# Design review: a minibinder against HigA

The target was a HigA family addiction module antidote protein from Burkholderiales.

Target sequence: MFKNGMRPIHPGEILVEDYIKPMGVSVRAVSLALHVPYSRLSEITKGERGVSADTALRLERYFGSEAQGWLNLQSAYDLRIAEMSAGKAIAKAIKPLASTT

Starting binder sequence: SEEREERIRMYQDDKYIYSLLVKQYESMKEREGELGEPQQRLFEHLKRRLAEYERLLAEILAQI

Predicted complex (target, then binder):
């Protein structure tokens, strides 16, 4: 079991744990099938690069997983990272829009 | 505890993520009548992951 309950989940973890590994394919084989450089896919699987719209469309074609779903995962990850790193500072610095009262 | 509450949140987030992934394949199956064999294997894997997080969440909540 991949231990990710204590941290945000990068889409690359989902890609590796729930698609690449279960299908028994290699990262290199997937990069070839997607027609993308190995480095792009390798960096995604390591959490070093995000899933772009272009990559999301290629993943949809290959695995059947919806491109919008990949982008939603990326957005959720980015938001969680931002909350963890800057959430308190943002809350301290910025007040909610005040009513006229 | 804070650690337990954080773990609950992470299990809830994981459960939600996997429910969305499963729903994608359910929708595909509804549109096309059946999944291709690779997509069926992925679908079954995702349902197992969803069930795992559902179980983990239920177990940790029962401790409260």
């Amino acid at each position: 079991m991949f231990k990710n309950g204590m941290r945000p989940i990068h889409p690359g973890e989902i890609l590796v744990e729930d698609y690449i590994k279960p299908m028994g394919v290699s990262v290199r084989a997937v990069s070839l099938a997607l027609h993308v450089p190995y480095s792009r896919l390798s960096e995604i699987t390591k959490g070093e690069r995000g899933v772009s719209a272009d990559t999301a469309l290629r993943l949809e074609r290959y695995f059947g997983s919806e491109a919008q779903g990949w982008l939603n995962l990326q957005s959720a990850y980015d938001l969680r990272i931002a909350e963890m790193s800057a959430g308190k500072a943002i809350a301290k610095a910025i007040k909610p829009l005040a009513s006229t009262t | 505890s804070e650690e337990r509450e954080e773990r609950i949140r992470m299990y809830q987030d994981d459960k939600y993520i996997y429910s969305l992934l499963v729903k994608q394949y359910e929708s595909m199956k509804e549109r096309e009548g059946e999944l291709g064999e690779p997509q069926q294997r992925l679908f079954e894997h995702l349902k197992r992951r969803l069930a795992e997080y559902e179980r983990l969440l239920a177990e940790i909540l029962a401790q409260i």

All structures and changes in binding described here were predicted by computation, and none was measured.

## 1. Q24R

The Q24R swap underperformed the starting sequence in silico and was dropped. On the binder's first helix, Q24 had rested against target E66 and hydrogen-bonded to its backbone. The arginine design could not be placed reliably, perhaps because the longer side chain could not reproduce that bond.

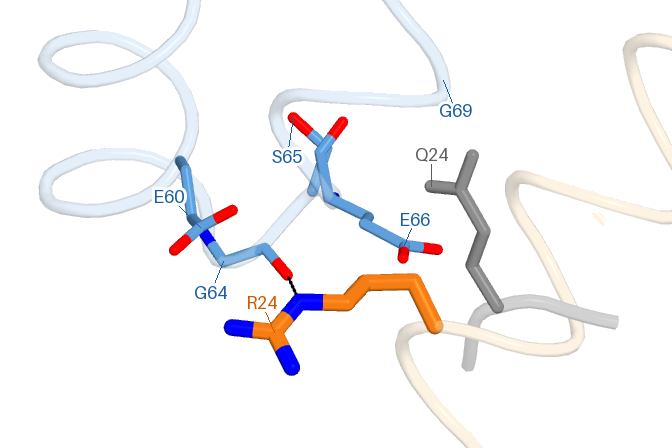
Binder Q24R near target S65, E66 and G69, with the old side chain gray, the new one orange and target residues blue. These views use one predicted model apiece and draw its polar contacts as dashes; the text goes by what most predictions agree on, which may be fewer bonds.

## 2. R49K

R49K came out ahead in the prediction and became the parent sequence. On the binder's second helix, R49 had formed a salt bridge with target D18, whereas lysine kept the charge but only grazed that residue. The contacts did not explain the gain.

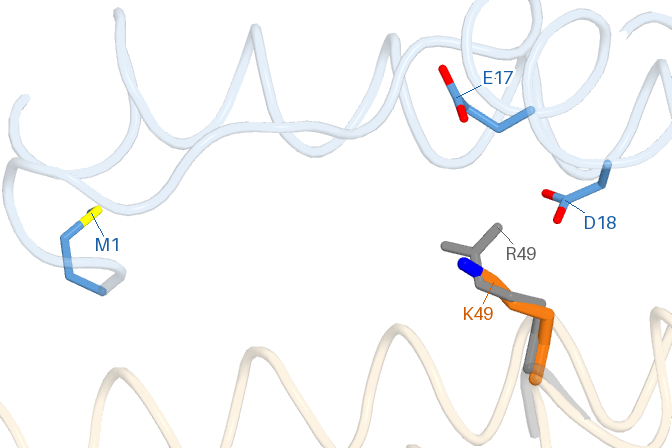
Binder R49K beside target M1, E17 and D18.

## 3. Q12R

Q12R was expected to hurt binding and was not kept. Neither side chain at this first-helix position made lasting contact with the target, so the interface offered no direct explanation.

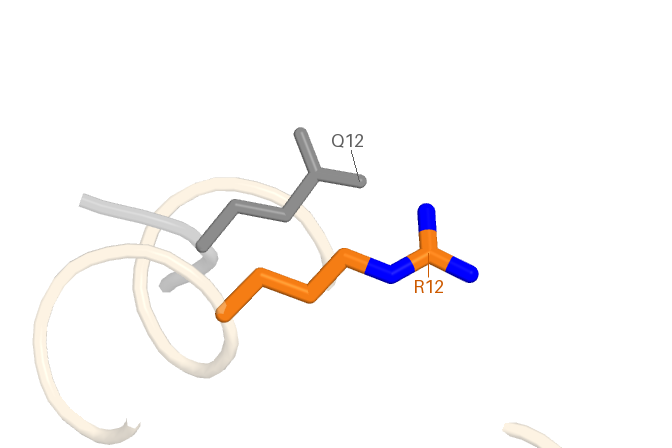
Binder Q12R, with no target residue close enough to draw.

## 4. R9W+R41L

The R9W+R41L design came out behind the parent sequence. Binder R9 had by now only brushed target F2 and M6, and tryptophan lay against target R80 instead. On the second helix, binder R41 had packed against target M23, which leucine scarcely reached. That lost packing may have mattered, but neither swap was tested alone.

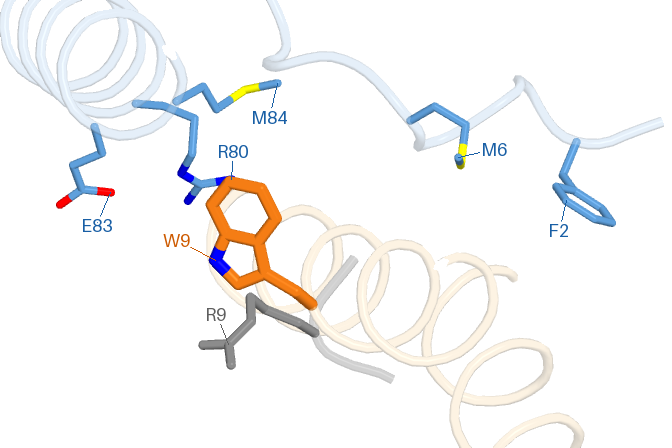
Binder R9W among target F2, M6, R80 and E83.

## 5. E6R+L21F

E6R+L21F was predicted to destabilize the complex severely. Both first-helix positions had made only light contact, binder E6 with target M6 and binder L21 with target I14, Y19 and L73. No dependable binding arrangement emerged. Phenylalanine may have fitted that hydrophobic patch poorly, though the charge reversal could also have contributed.

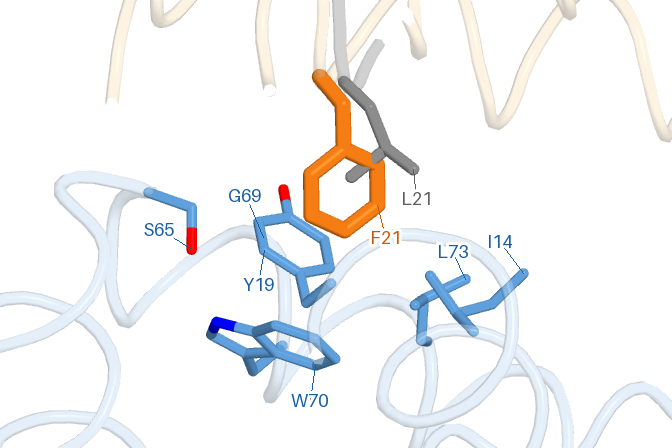
Binder L21F near target I14, Y19, W70 and L73.

## 6. D14M+L42I

With D14M+L42I, predicted binding was about unchanged, and the parent sequence stayed. Binder M14 packed against target I9, which aspartate had only skimmed. Binder I42 retained leucine's contacts with target Y19 and M23 but lost F63. Elsewhere, binder H45 gained a hydrogen bond to the target E17 backbone, while binder R41 lost its packing against target M23. Gains and losses may have cancelled.

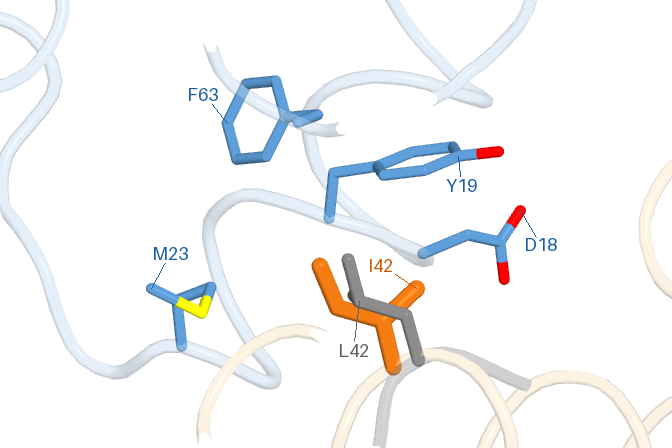
Binder L42I facing target D18, Y19, M23 and F63.

## 7. R41P

R41P underperformed by a wide margin in silico. Binder R41 had leaned on target M23, and the proline design had no trustworthy placement. Proline lacks the backbone amide hydrogen used in helical bonding, so it may have distorted the second helix as well as removing a contact.

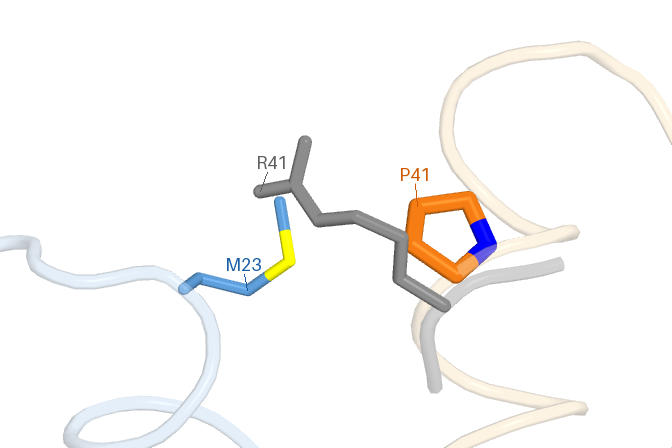
Binder R41P next to target M23.

## 8. E6G+L21V

The prediction put E6G+L21V far behind the parent sequence. Binder E6 had lightly touched target M6, as binder L21 had target I14, Y19 and L73, but the new contacts were unresolved. Glycine and valine both favor helices less than the residues they replaced, and valine's shorter reach may also have suited the patch poorly.

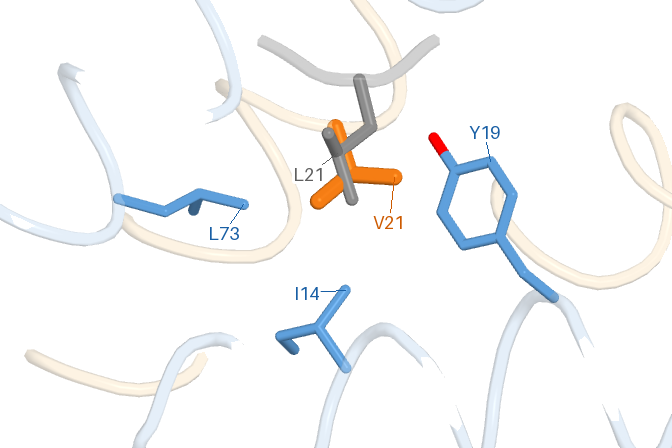
Binder L21V opposite target I14, Y19 and L73.

## 9. Y25R+K49E

Y25R+K49E was expected to hurt binding greatly. Binder Y25 had packed against target Y19 and hydrogen-bonded to the target F63 backbone, while binder K49 sat just within reach of target D18. This design could not be positioned with confidence. Losing the aromatic ring and placing a negative charge near D18 were both plausible causes.

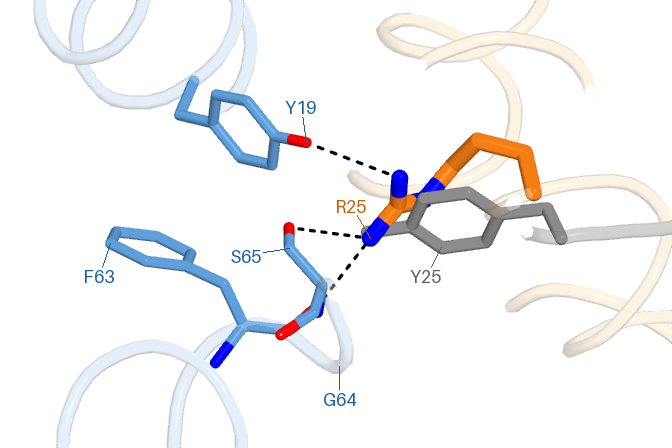
Binder Y25R near target Y19, F63, G64 and S65.

## 10. R9M+L42F

In silico, R9M+L42F heavily underperformed the parent sequence. Binder R9 had made only glancing contact with target F2 and M6, whereas binder L42 had nestled among target Y19, M23 and F63. The new binding mode was uncertain. Phenylalanine may have crowded that site, although its effect was not separated from that of R9M.

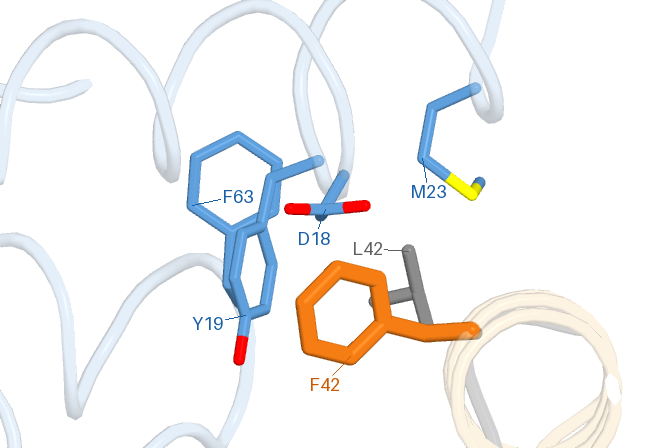
Binder L42F laid onto the parent sequence's pose, near target Y19, M23 and F63.

## 11. D13K

D13K was predicted to destabilize the complex strongly. On the first helix, binder D13 had just reached target M6 and R80, and lysine left no reliable arrangement to inspect. An acidic side chain may have suited the positive R80 nearby, where lysine would be repelled.

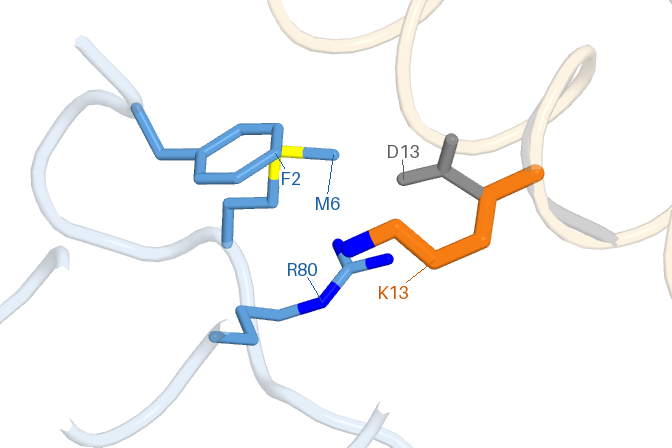
Binder D13K overlaid on the parent sequence's pose, beside target F2, M6 and R80.

## 12. E6Y+L46K

The E6Y+L46K design came out behind in the prediction. Binder Y6 lost glutamate's faint contact with target M6. Binder L46 had packed against target D18, while lysine hydrogen-bonded to that residue's backbone and lay against target Y19.

Elsewhere, binder M10 gained packing with target R7, and binder Y16 with target K3 and M6. However, binder Q24 lost its hydrogen bond and packing with target E66, and binder L42 lost target F63. Those losses may have outweighed the additions.

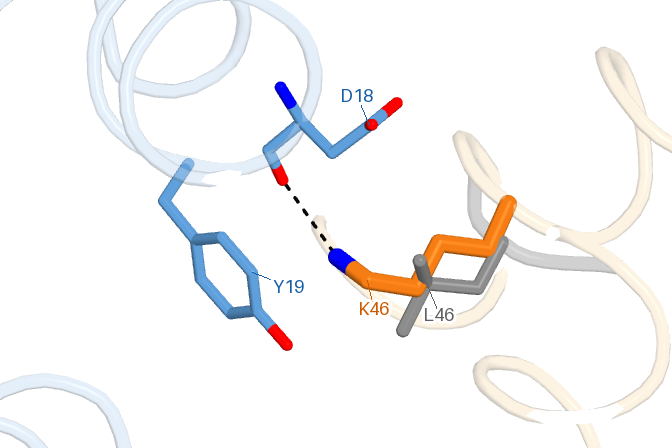
Binder L46K alongside target D18 and Y19.

## 13. D14N+I64L

D14N+I64L underperformed in silico. Binder position 14 still only grazed target I9, and position 64, at the binder's end, had no persistent target contact either way. Binder R9 gained a salt bridge with target E83 but also pressed against the like-charged target R80, and binder L42 lost target F63. These indirect shifts might account for the result.

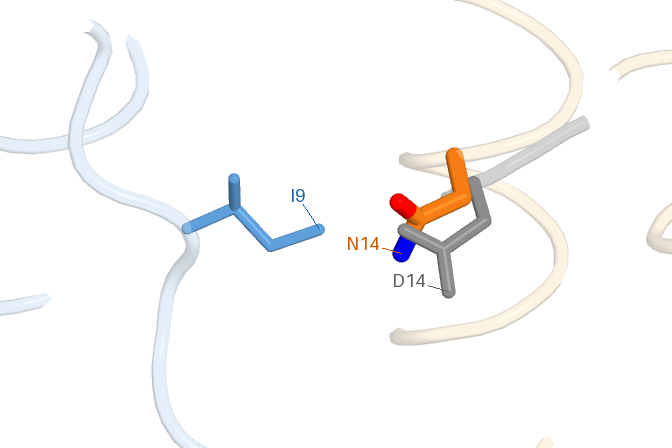
Binder D14N next to target I9.

## 14. Q24E+P38L

Q24E+P38L was expected to hurt binding badly. Binder Q24 had hydrogen-bonded to the target E66 backbone, and binder P38, on the second helix, had brushed target M23. No clear placement emerged. Glutamate lacks glutamine's hydrogen-bond donor and may have been repelled by E66, though replacing proline could also have altered the binder's shape.

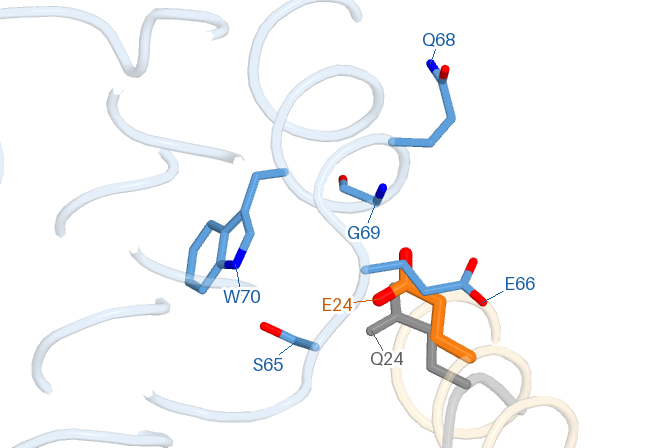
Binder Q24E near target S65, E66, Q68 and G69.

## 15. L42T

L42T came out far behind in the prediction. Binder L42 had sat against target Y19, M23 and F63, and the threonine design had no well-defined interface. This single swap suggested that a small, polar side chain could not satisfy that hydrophobic cluster.

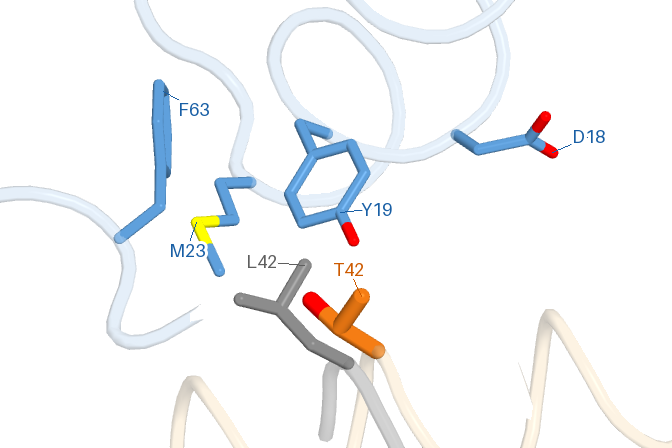
Binder L42T facing target D18, Y19, M23 and F63.

## 16. D13W+L21N

Together, D13W+L21N were predicted to destabilize the complex greatly. Binder D13 had lightly contacted target M6 and R80, and binder L21 target I14, Y19 and L73. The new contacts could not be assigned. Either trading the acid for a bulky ring or putting a polar amide beside the hydrophobic patch could have been responsible.

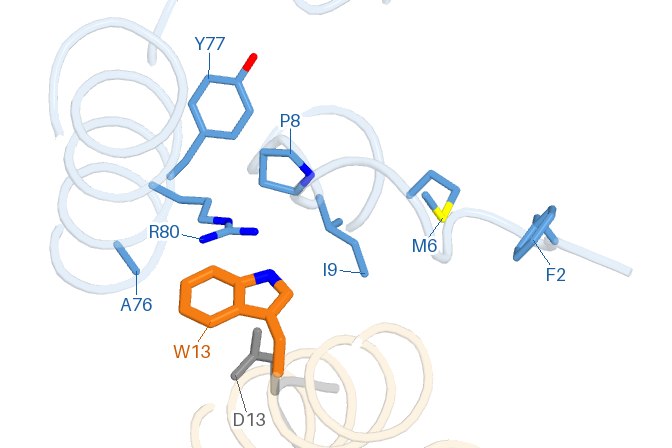
Binder D13W among target F2, M6, Y77 and R80.

## 17. R9A+S27R

R9A+S27R outperformed the parent sequence by a large margin in silico and replaced it. On the first helix, binder S27 had made no lasting target contact, whereas arginine formed a salt bridge with target E66. Binder R9 had skimmed target F2 and M6, and alanine skimmed only M6.

The salt bridge was a plausible source of the gain. Alanine may also have favored the helix or eased repulsion from target R80, so neither swap could take sole credit.

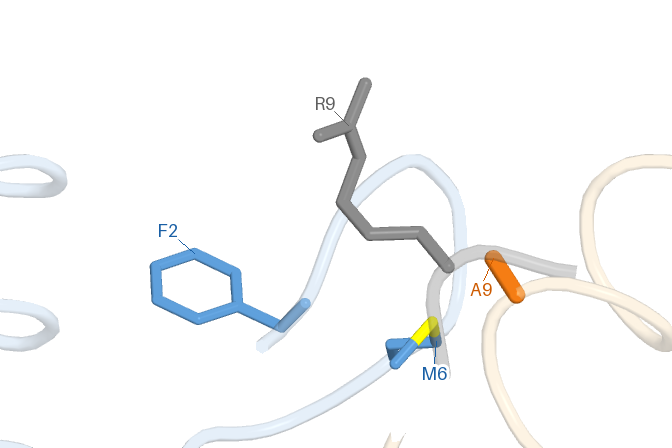
Binder R9A beside target F2 and M6.

## 18. M10V

M10V came out about level with the new parent sequence in the prediction and was not adopted. Binder M10 had no persistent target contact at this stage, and valine just reached target R7. Binder Y16 gained a hydrogen bond to the target M1 backbone and binder I17 packed against target M6, without evident benefit.

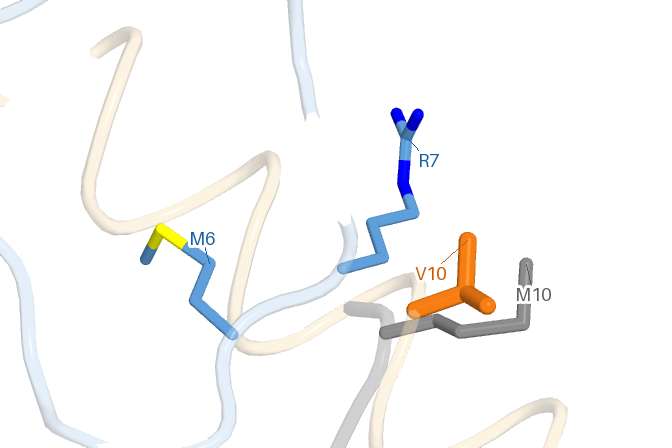
Binder M10V near target M6 and R7.

## 19. L21R

L21R was expected to hurt binding severely and was dropped. Binder L21 had only brushed target I14 and Y19, yet the arginine design could not be placed reliably. A long, charged side chain probably suited these nonpolar surroundings poorly.

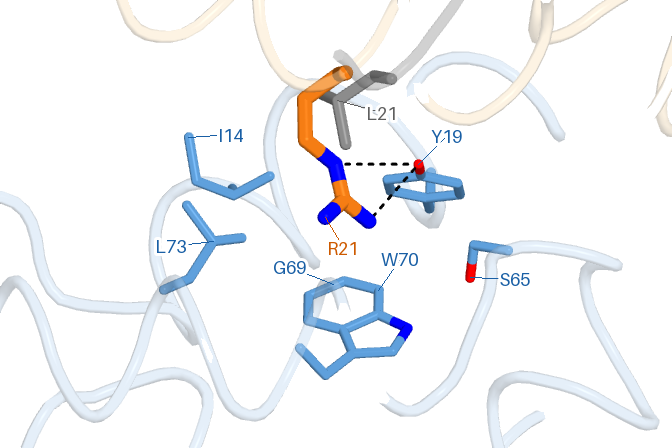
Binder L21R among target I14, Y19, W70 and L73.

## The best design and what the predictions favored

The best design carried R9A+S27R+R49K and came out far ahead of the starting sequence, with a confidently predicted interface.

Final binder sequence: SEEREERIAMYQDDKYIYSLLVKQYERMKEREGELGEPQQRLFEHLKRKLAEYERLLAEILAQI

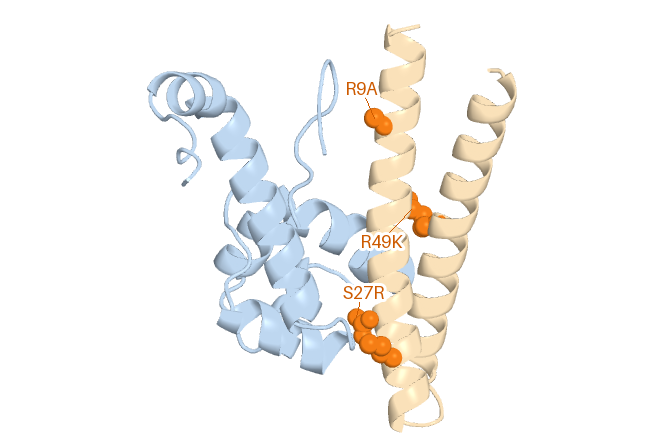
The whole final complex, with the target pale blue, the binder pale orange and side chains that differ from the start as orange spheres.

On the first helix, the predictions favored a neutral amide at binder Q24, bonded to the target E66 backbone, and an aromatic hydrogen-bonding residue at binder Y25, against target Y19, G64 and the F63 backbone. They also favored a positive binder R27 paired with target E66, introduced together with the small A9. Binder M28 packed against target G64 but was never varied.

On the second helix, they favored leucine at binder position 42 against target Y19, M23 and F63, with isoleucine tolerated in one paired design, and the long binder R41 against target M23. Target D18 was held by hydrogen bonds from binder Y18 and H45, both never varied, and by packing from binder L46. At binder position 49, lysine was preferred to arginine.

Light contact did not make a position safe to change: every design that replaced the binder's acidic D13 or aliphatic L21 fell far behind in silico. Single swaps in the binder argued against positive charge at 12, 13, 21 and 24, proline at 41 and threonine at 42. Less directly, paired swaps suggested avoiding phenylalanine at 21 or 42 and negative charge near target D18 or E66.